Trial-by-trial mutation of a nanobody against a bacterial PTS sugar transporter subunit IIA

The target was the PTS sugar transporter subunit IIA from Bacillaceae, and the binder was a nanobody; residues are numbered sequentially along each chain as shown.

Target sequence: MMTALILAGHDQFPEGLKHTGEFISGSEAGVEICPLHSEESTDTYKEKLLSTINQMDEDAPVIVLCDLIGGTPFKAALEIARSTKKQVRIIAGINLPGLLTGIMLKDSLSVDELVKEIIKETQDSVKAF

Starting nanobody, the first baseline: QVQLVETGGGLVQAGGSLRLSCAASGNISSYSILGWYRQAPGKQRELVAAIFKKGYELYADSVQGRFTISRDNAKNAVYLQMNSLTPEDTAVYFCNARLLPGKSSNDNYPYWGQGTQVTVSS

All structures and all statements about binding were computed, and none were measured.

Trial 1 tested S105R in CDR3 of the binder. Under S105R, the predicted affinity of this binder did not move, and the baseline was kept. S105 had only grazed the target's M2. R105 instead packed against the target's D107 and hydrogen-bonded to its backbone. The opposite charges of arginine and aspartate suit each other, but the new contact apparently added little to the predicted binding.

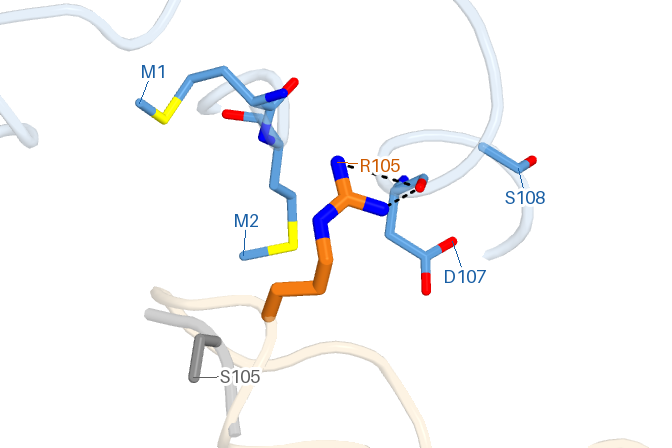
Close-up of S105R with the target's M1, M2, D107 and S108; the old side chain is gray, the new one orange and the target's residues blue. In every panel, a dashed line is a polar contact in that particular model; the discussion ignores those that don't recur across predictions.

Trial 2 combined two CDR3 mutations, R98L/S105F. With R98L/S105F in place, the binder was predicted to underperform the baseline, which was retained. R98 had formed a salt bridge with the target's D107 and a hydrogen bond to the backbone of M104. L98 kept only packing on M104, and F105 made no steady contact. A likely reason is that leucine cannot answer the charge of D107, although the trial did not separate the two mutations.

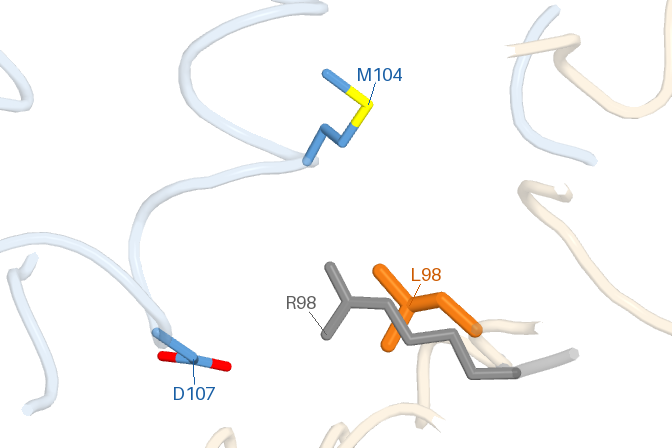
Close-up of R98L with the target's M104 and D107.

Trial 3 tested S32E in CDR1. S32E vs. the baseline, in predicted binding: a large advantage to the baseline, which stayed in place. S32 had hydrogen-bonded to the target's S25 backbone and to S27. With E32 the model gave no reliable placement, so no replacement contacts could be read. Glutamate is longer than serine and charged, and it may not have fitted where the small hydroxyl had been.

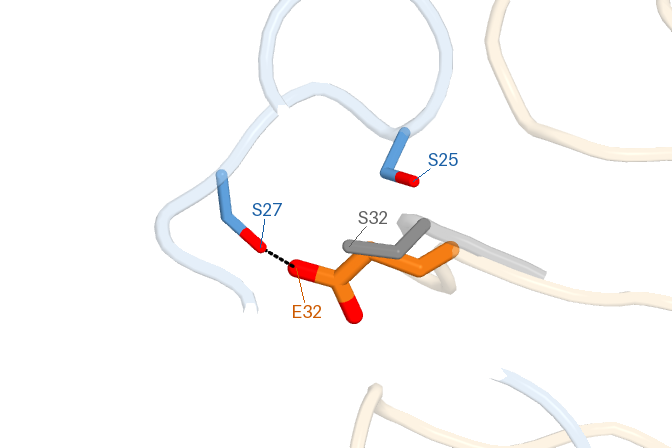
Close-up of S32E with the target's S25 and S27.

Trial 4 joined Y56S in CDR2 to P101Y in CDR3. The predicted effect of Y56S/P101Y on binding was strongly detrimental, and the baseline was unchanged. Y56 had packed on the target's P97 and L100 and hydrogen-bonded to E121, while P101 had packed on M2, K106 and D107. The variant had no dependable modelled pose. Serine lacks the aromatic ring that covered P97 and L100, which may have contributed, but the share of each mutation remained unknown.

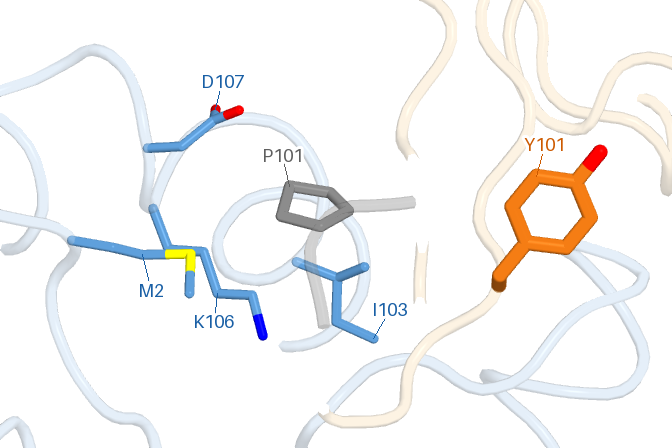
Close-up of P101Y, with the variant laid onto the earlier design's pose, and the target's M2, I103, K106 and D107.

Trial 5 combined L100F and N106V, both in CDR3. Under L100F/N106V, the predicted affinity of this binder moved upward, and both mutations were carried into the new baseline. L100 had packed on the target's S25, A29 and I103. F100 kept these contacts, added the target's L100, and hydrogen-bonded to S27 through its own backbone. Residue 106 made no steady contact before or after. The neighboring P101 shifted toward the target's G30, I103 and M104 and away from K106 and D107. The larger aromatic ring plausibly filled the apolar surface better, but N106V was not tested alone.

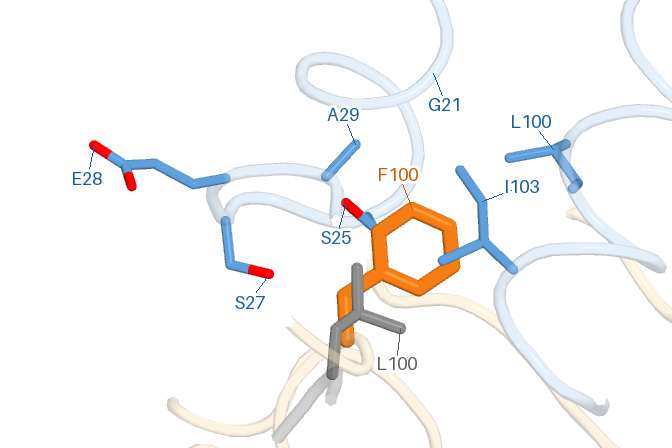
Close-up of L100F with the target's G21, S25, S27, E28, A29, L100 and I103.

Trial 6 replaced two neighboring CDR2 lysines, K53L/K54M. With K53L/K54M in place, the binder was predicted to fall far short of the baseline, which was kept. K53 had packed on the target's S25. K54 had packed on I24 and formed a backbone-to-backbone hydrogen bond with it. No trustworthy pose was obtained for the variant. The loss of two positive charges may have mattered, but the earlier contacts showed no salt bridge at either position, so the cause stayed open.

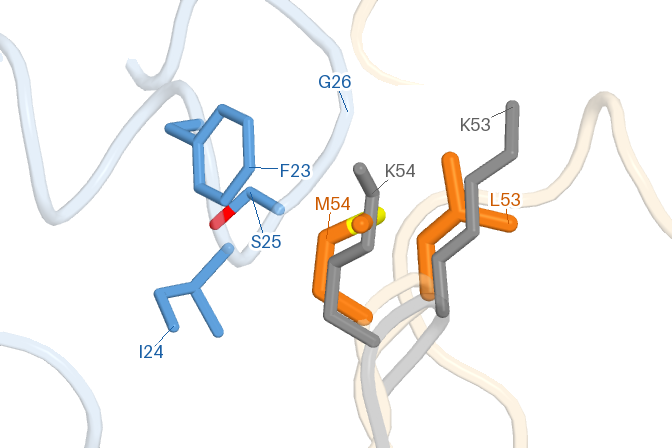
Close-up of K53L and K54M with the target's F23, I24, S25 and G26.

Trial 7 tested G102S in CDR3. G102S vs. the baseline, in predicted binding: a large advantage to the baseline, which remained. The backbone of G102 had hydrogen-bonded to the target's K106. S102 lost that bond and only skirted E28, while F100 lost its packing on the target's S25, A29 and L100. Even a small side chain was probably too much at this position.

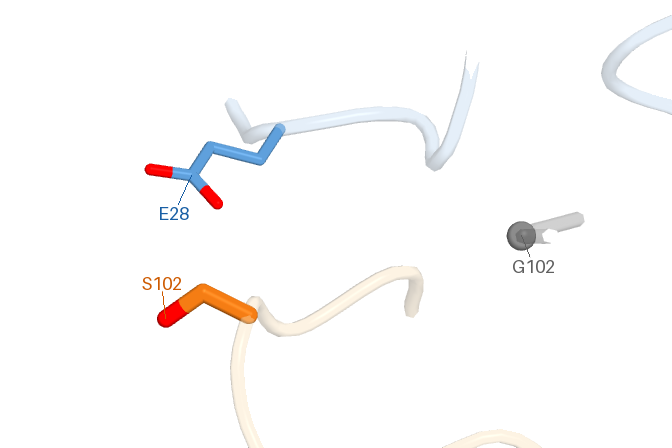
Close-up of G102S, with the old binder laid onto the new pose, and the target's E28.

Trial 8 tested S32N in CDR1. The predicted effect of S32N on binding was strongly detrimental, and the baseline did not change. N32 retained both hydrogen bonds, to the target's S25 backbone and to S27, but no longer packed on S25. Elsewhere, F100 lost the target's L100, and P101 lost G30 and I103. Asparagine is polar but bulkier than serine, so size may have been the difficulty; the retained bonds leave the scale of the drop only partly explained.

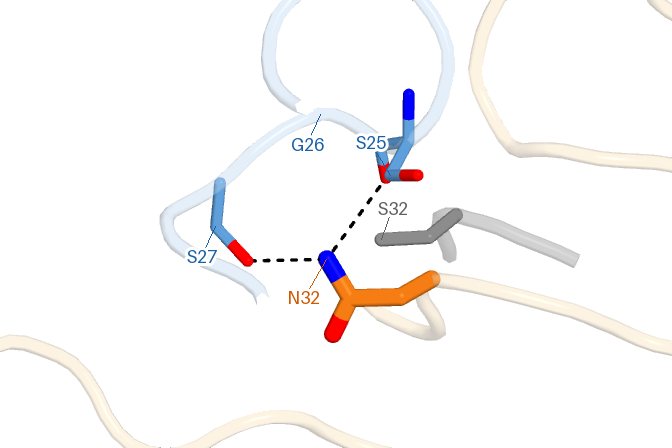
Close-up of S32N with the target's S25, G26 and S27.

Trial 9 combined S32L in CDR1 with P101S in CDR3. Under S32L/P101S, the predicted affinity of this binder moved sharply downward, and the baseline was kept. S32 had supplied its two hydrogen bonds and packing on S25; P101 had packed on the target's I103 and M104 and shared a backbone-to-backbone hydrogen bond with G30. The variant yielded no reliable pose. Leucine cannot form the side-chain hydrogen bonds of serine, a probable part of the loss, though P101S was not isolated.

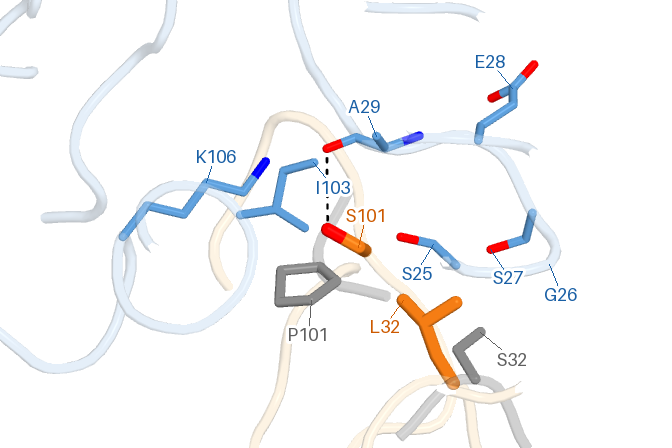
Close-up of S32L and P101S with the target's S25, G26, S27, E28, A29, I103 and K106.

Trial 10 tested P101D in CDR3. With P101D in place, the binder was predicted to underperform the baseline by a wide margin, and the baseline stood. D101 held no steady contact, so the packing on the target's I103 and M104 and the bond with G30 disappeared. F100 also lost S25 and L100. A charged aspartate was probably a poor substitute for proline beside apolar residues.

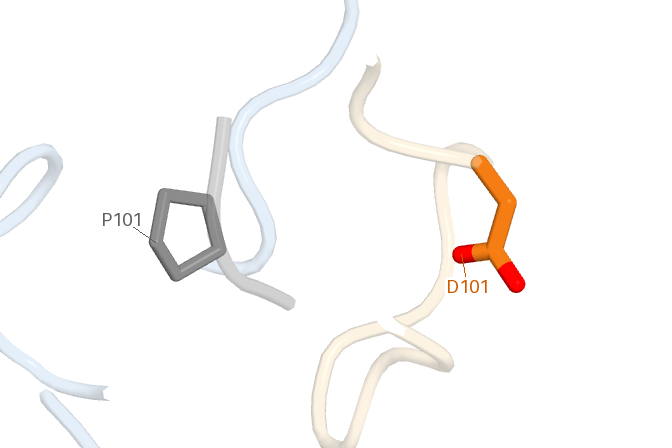
Close-up of P101D, with the old binder laid onto the new pose; no target residue is close enough to be drawn.

Trial 11 combined L58M in CDR2 with F100L in CDR3. L58M/F100L vs. the baseline, in predicted binding: an advantage to the baseline, which was retained. M58 exchanged packing on the target's E121 for T101 and kept M104. L100 lost the target's L100 and the backbone hydrogen bond to S27, and P101 moved back toward K106 and D107. The smaller leucine likely covered less apolar surface than phenylalanine, but L58M may also have contributed.

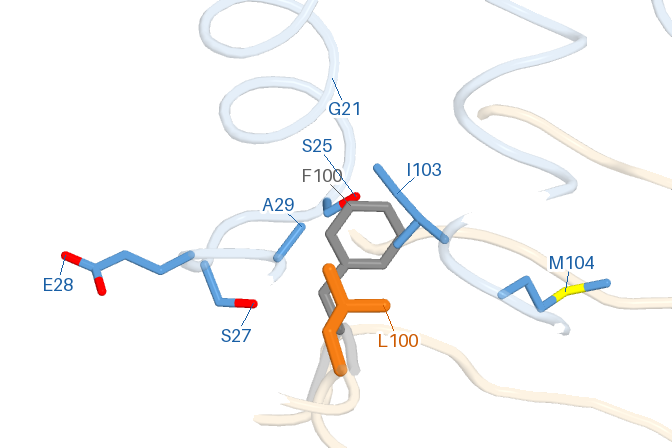
Close-up of F100L with the target's G21, S25, S27, E28, A29, I103 and M104.

Trial 12 changed two adjacent CDR1 residues, S32Q/I33D. The predicted effect of S32Q/I33D on binding was strongly detrimental, and the baseline was unchanged. The whole pose shifted. Q32 merely brushed the target's S25, S27 and I103, while D33 still packed on M104. K54 lost its backbone bond with I24. Placing a negative charge against methionine was probably unfavorable, although the two mutations could not be separated.

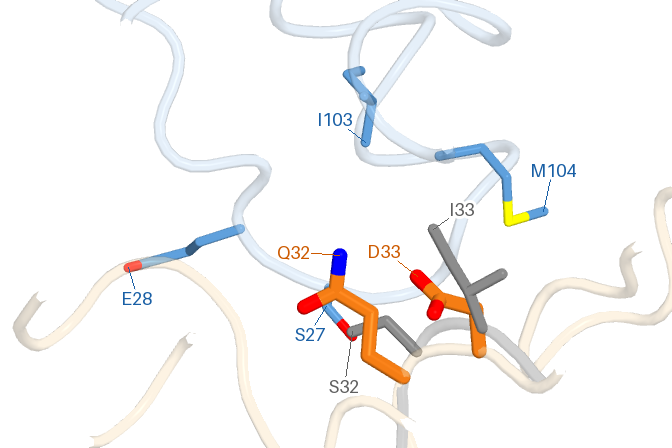
Close-up of S32Q and I33D, with the old binder laid onto the new pose, and the target's S27, E28, I103 and M104.

Trial 13 combined F52Y in CDR2 with R98K in CDR3. Under F52Y/R98K, the predicted affinity of this binder did not move, and neither mutation was carried forward. Y52 kept the target's I24, S25 and L100, gave up M104, and gained a hydrogen bond to the backbone of L100. K98 preserved the salt bridge with D107. Both replacements were chemically close to the originals, which may be why the pair was tolerated.

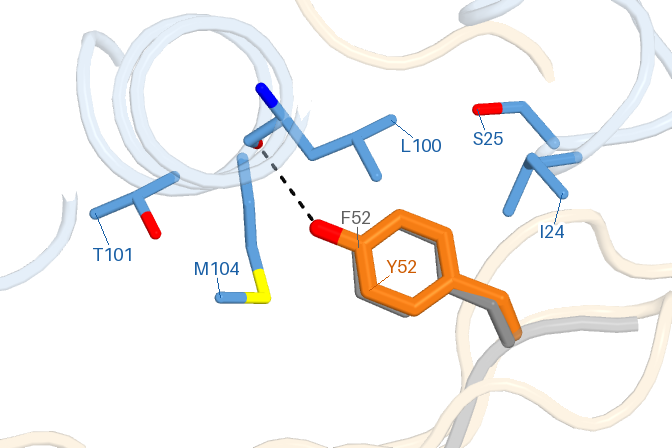
Close-up of F52Y with the target's I24, S25, L100, T101 and M104.

Trial 14 combined I33V in CDR1 with K54R in CDR2. With I33V/K54R in place, the binder was predicted to underperform the baseline, which was kept. V33 still packed on the target's M104. R54 kept its packing and backbone bond with I24 and added F23. The losses lay in CDR3, where F100 released L100 and P101 released G30 and M104. The direct contacts did not explain the result.

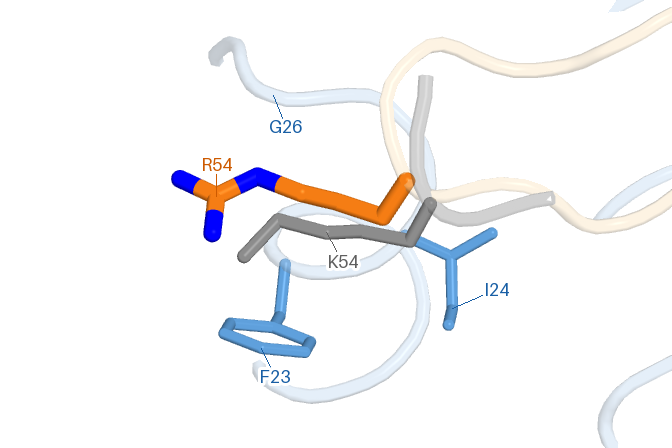
Close-up of K54R with the target's F23, I24 and G26.

Trial 15 tested Y109E near the end of CDR3. Y109E vs. the baseline, in predicted binding: an advantage to the variant, which became the new baseline. Neither Y109 nor E109 made a steady contact with the target, and no other contact changed notably. The contacts therefore offered no explanation for the gain.

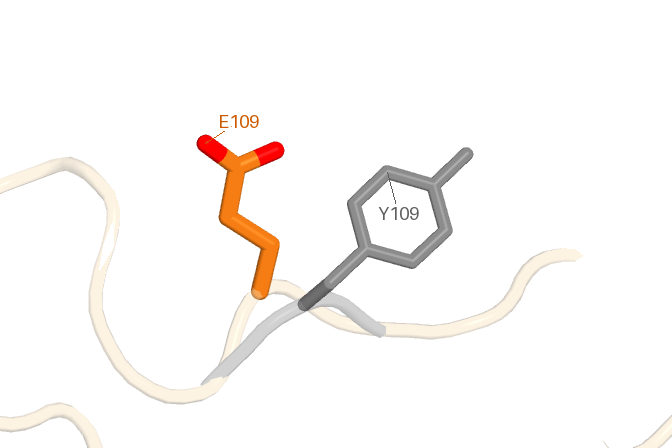
Close-up of Y109E; no target residue is close enough to be drawn.

Trial 16 tested S32D in CDR1. The predicted effect of S32D on binding was strongly detrimental, and the baseline was retained. D32 kept its packing on the target's S25 and its hydrogen bond to S27, but lost the bond to the S25 backbone. D61 lost its salt bridge with K120, and F100 its backbone bond to S27. The added charge and bulk of aspartate may have disturbed a site that suited serine.

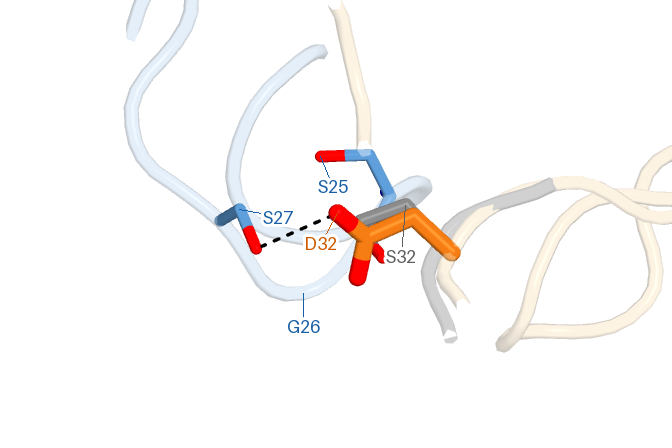
Close-up of S32D with the target's S25, G26 and S27.

Trial 17 combined S104P and S105R in CDR3. Under S104P/S105R, the predicted affinity of this binder moved downward, and the baseline was kept. P104, like S104, only grazed the target's M2. R105 lost the packing on M2 and gained no steady contact, while F100 lost its backbone bond to S27. Proline's rigidity may have altered the loop, but S104P was not tested alone.

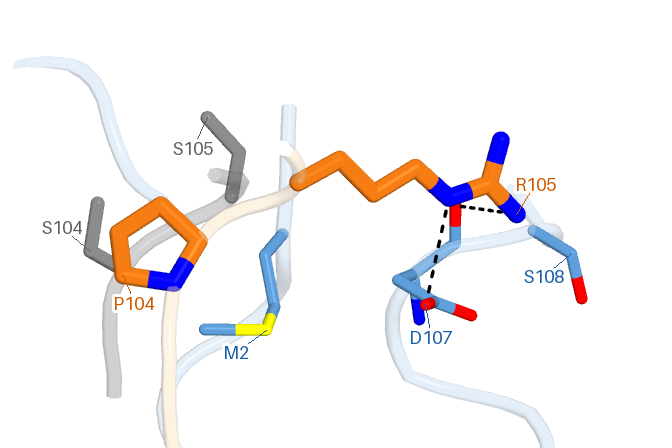
Close-up of S104P and S105R with the target's M2, D107 and S108.

The best design was therefore the baseline from trial 15, carrying L100F, N106V and Y109E. It was predicted to bind far better than the starting nanobody, with moderate confidence in its modelled interface.

Final nanobody: QVQLVETGGGLVQAGGSLRLSCAASGNISSYSILGWYRQAPGKQRELVAAIFKKGYELYADSVQGRFTISRDNAKNAVYLQMNSLTPEDTAVYFCNARLFPGKSSVDNEPYWGQGTQVTVSS

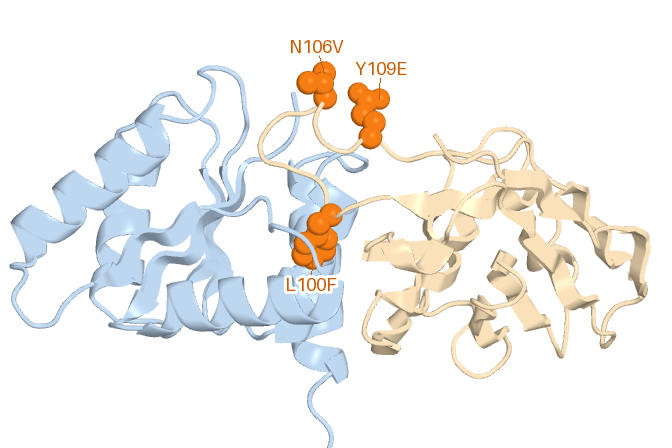
The whole final complex, with the target pale blue, the binder pale orange and the side chains that differ from the start shown as orange spheres.

Taken together, the predictions favored a binder that covers the target's apolar patch around I24, L100, I103 and M104 and meets the charges at its edges. At position 100 of the binder they favored a large aromatic side chain, although both comparisons with leucine included a second mutation. Position 52 also suited an aromatic residue, with phenylalanine and tyrosine apparently interchangeable when R98K was present. Position 101 favored proline: aspartate alone was far worse, while serine and tyrosine failed only in combinations.

Position 32 was the most consistent. Serine was favored over asparagine and aspartate, each tested alone, and over glutamate; leucine and glutamine also failed, each with a partner mutation. A small hydroxyl side chain facing the target's S25 and S27 seemed to be needed. Glycine was favored at position 102, where even serine was costly.

Position 98 appeared to need a positive charge opposite the target's D107, since lysine was tolerated and leucine was not, with the usual doubt from paired mutations. The modelled salt bridges from D61 to K120 and from K103 to E32, and the hydrogen bond from Y56 to E121, are reasonable to preserve, though D61 and K103 were never mutated. The predictions advised against removing both lysines at 53 and 54, and against bulk or charge at position 32. Position 105 tolerated arginine in the starting design, but not alongside S104P in the later one. Finally, the gain from Y109E showed that a residue without target contacts can still affect predicted binding, for reasons the contacts do not reveal.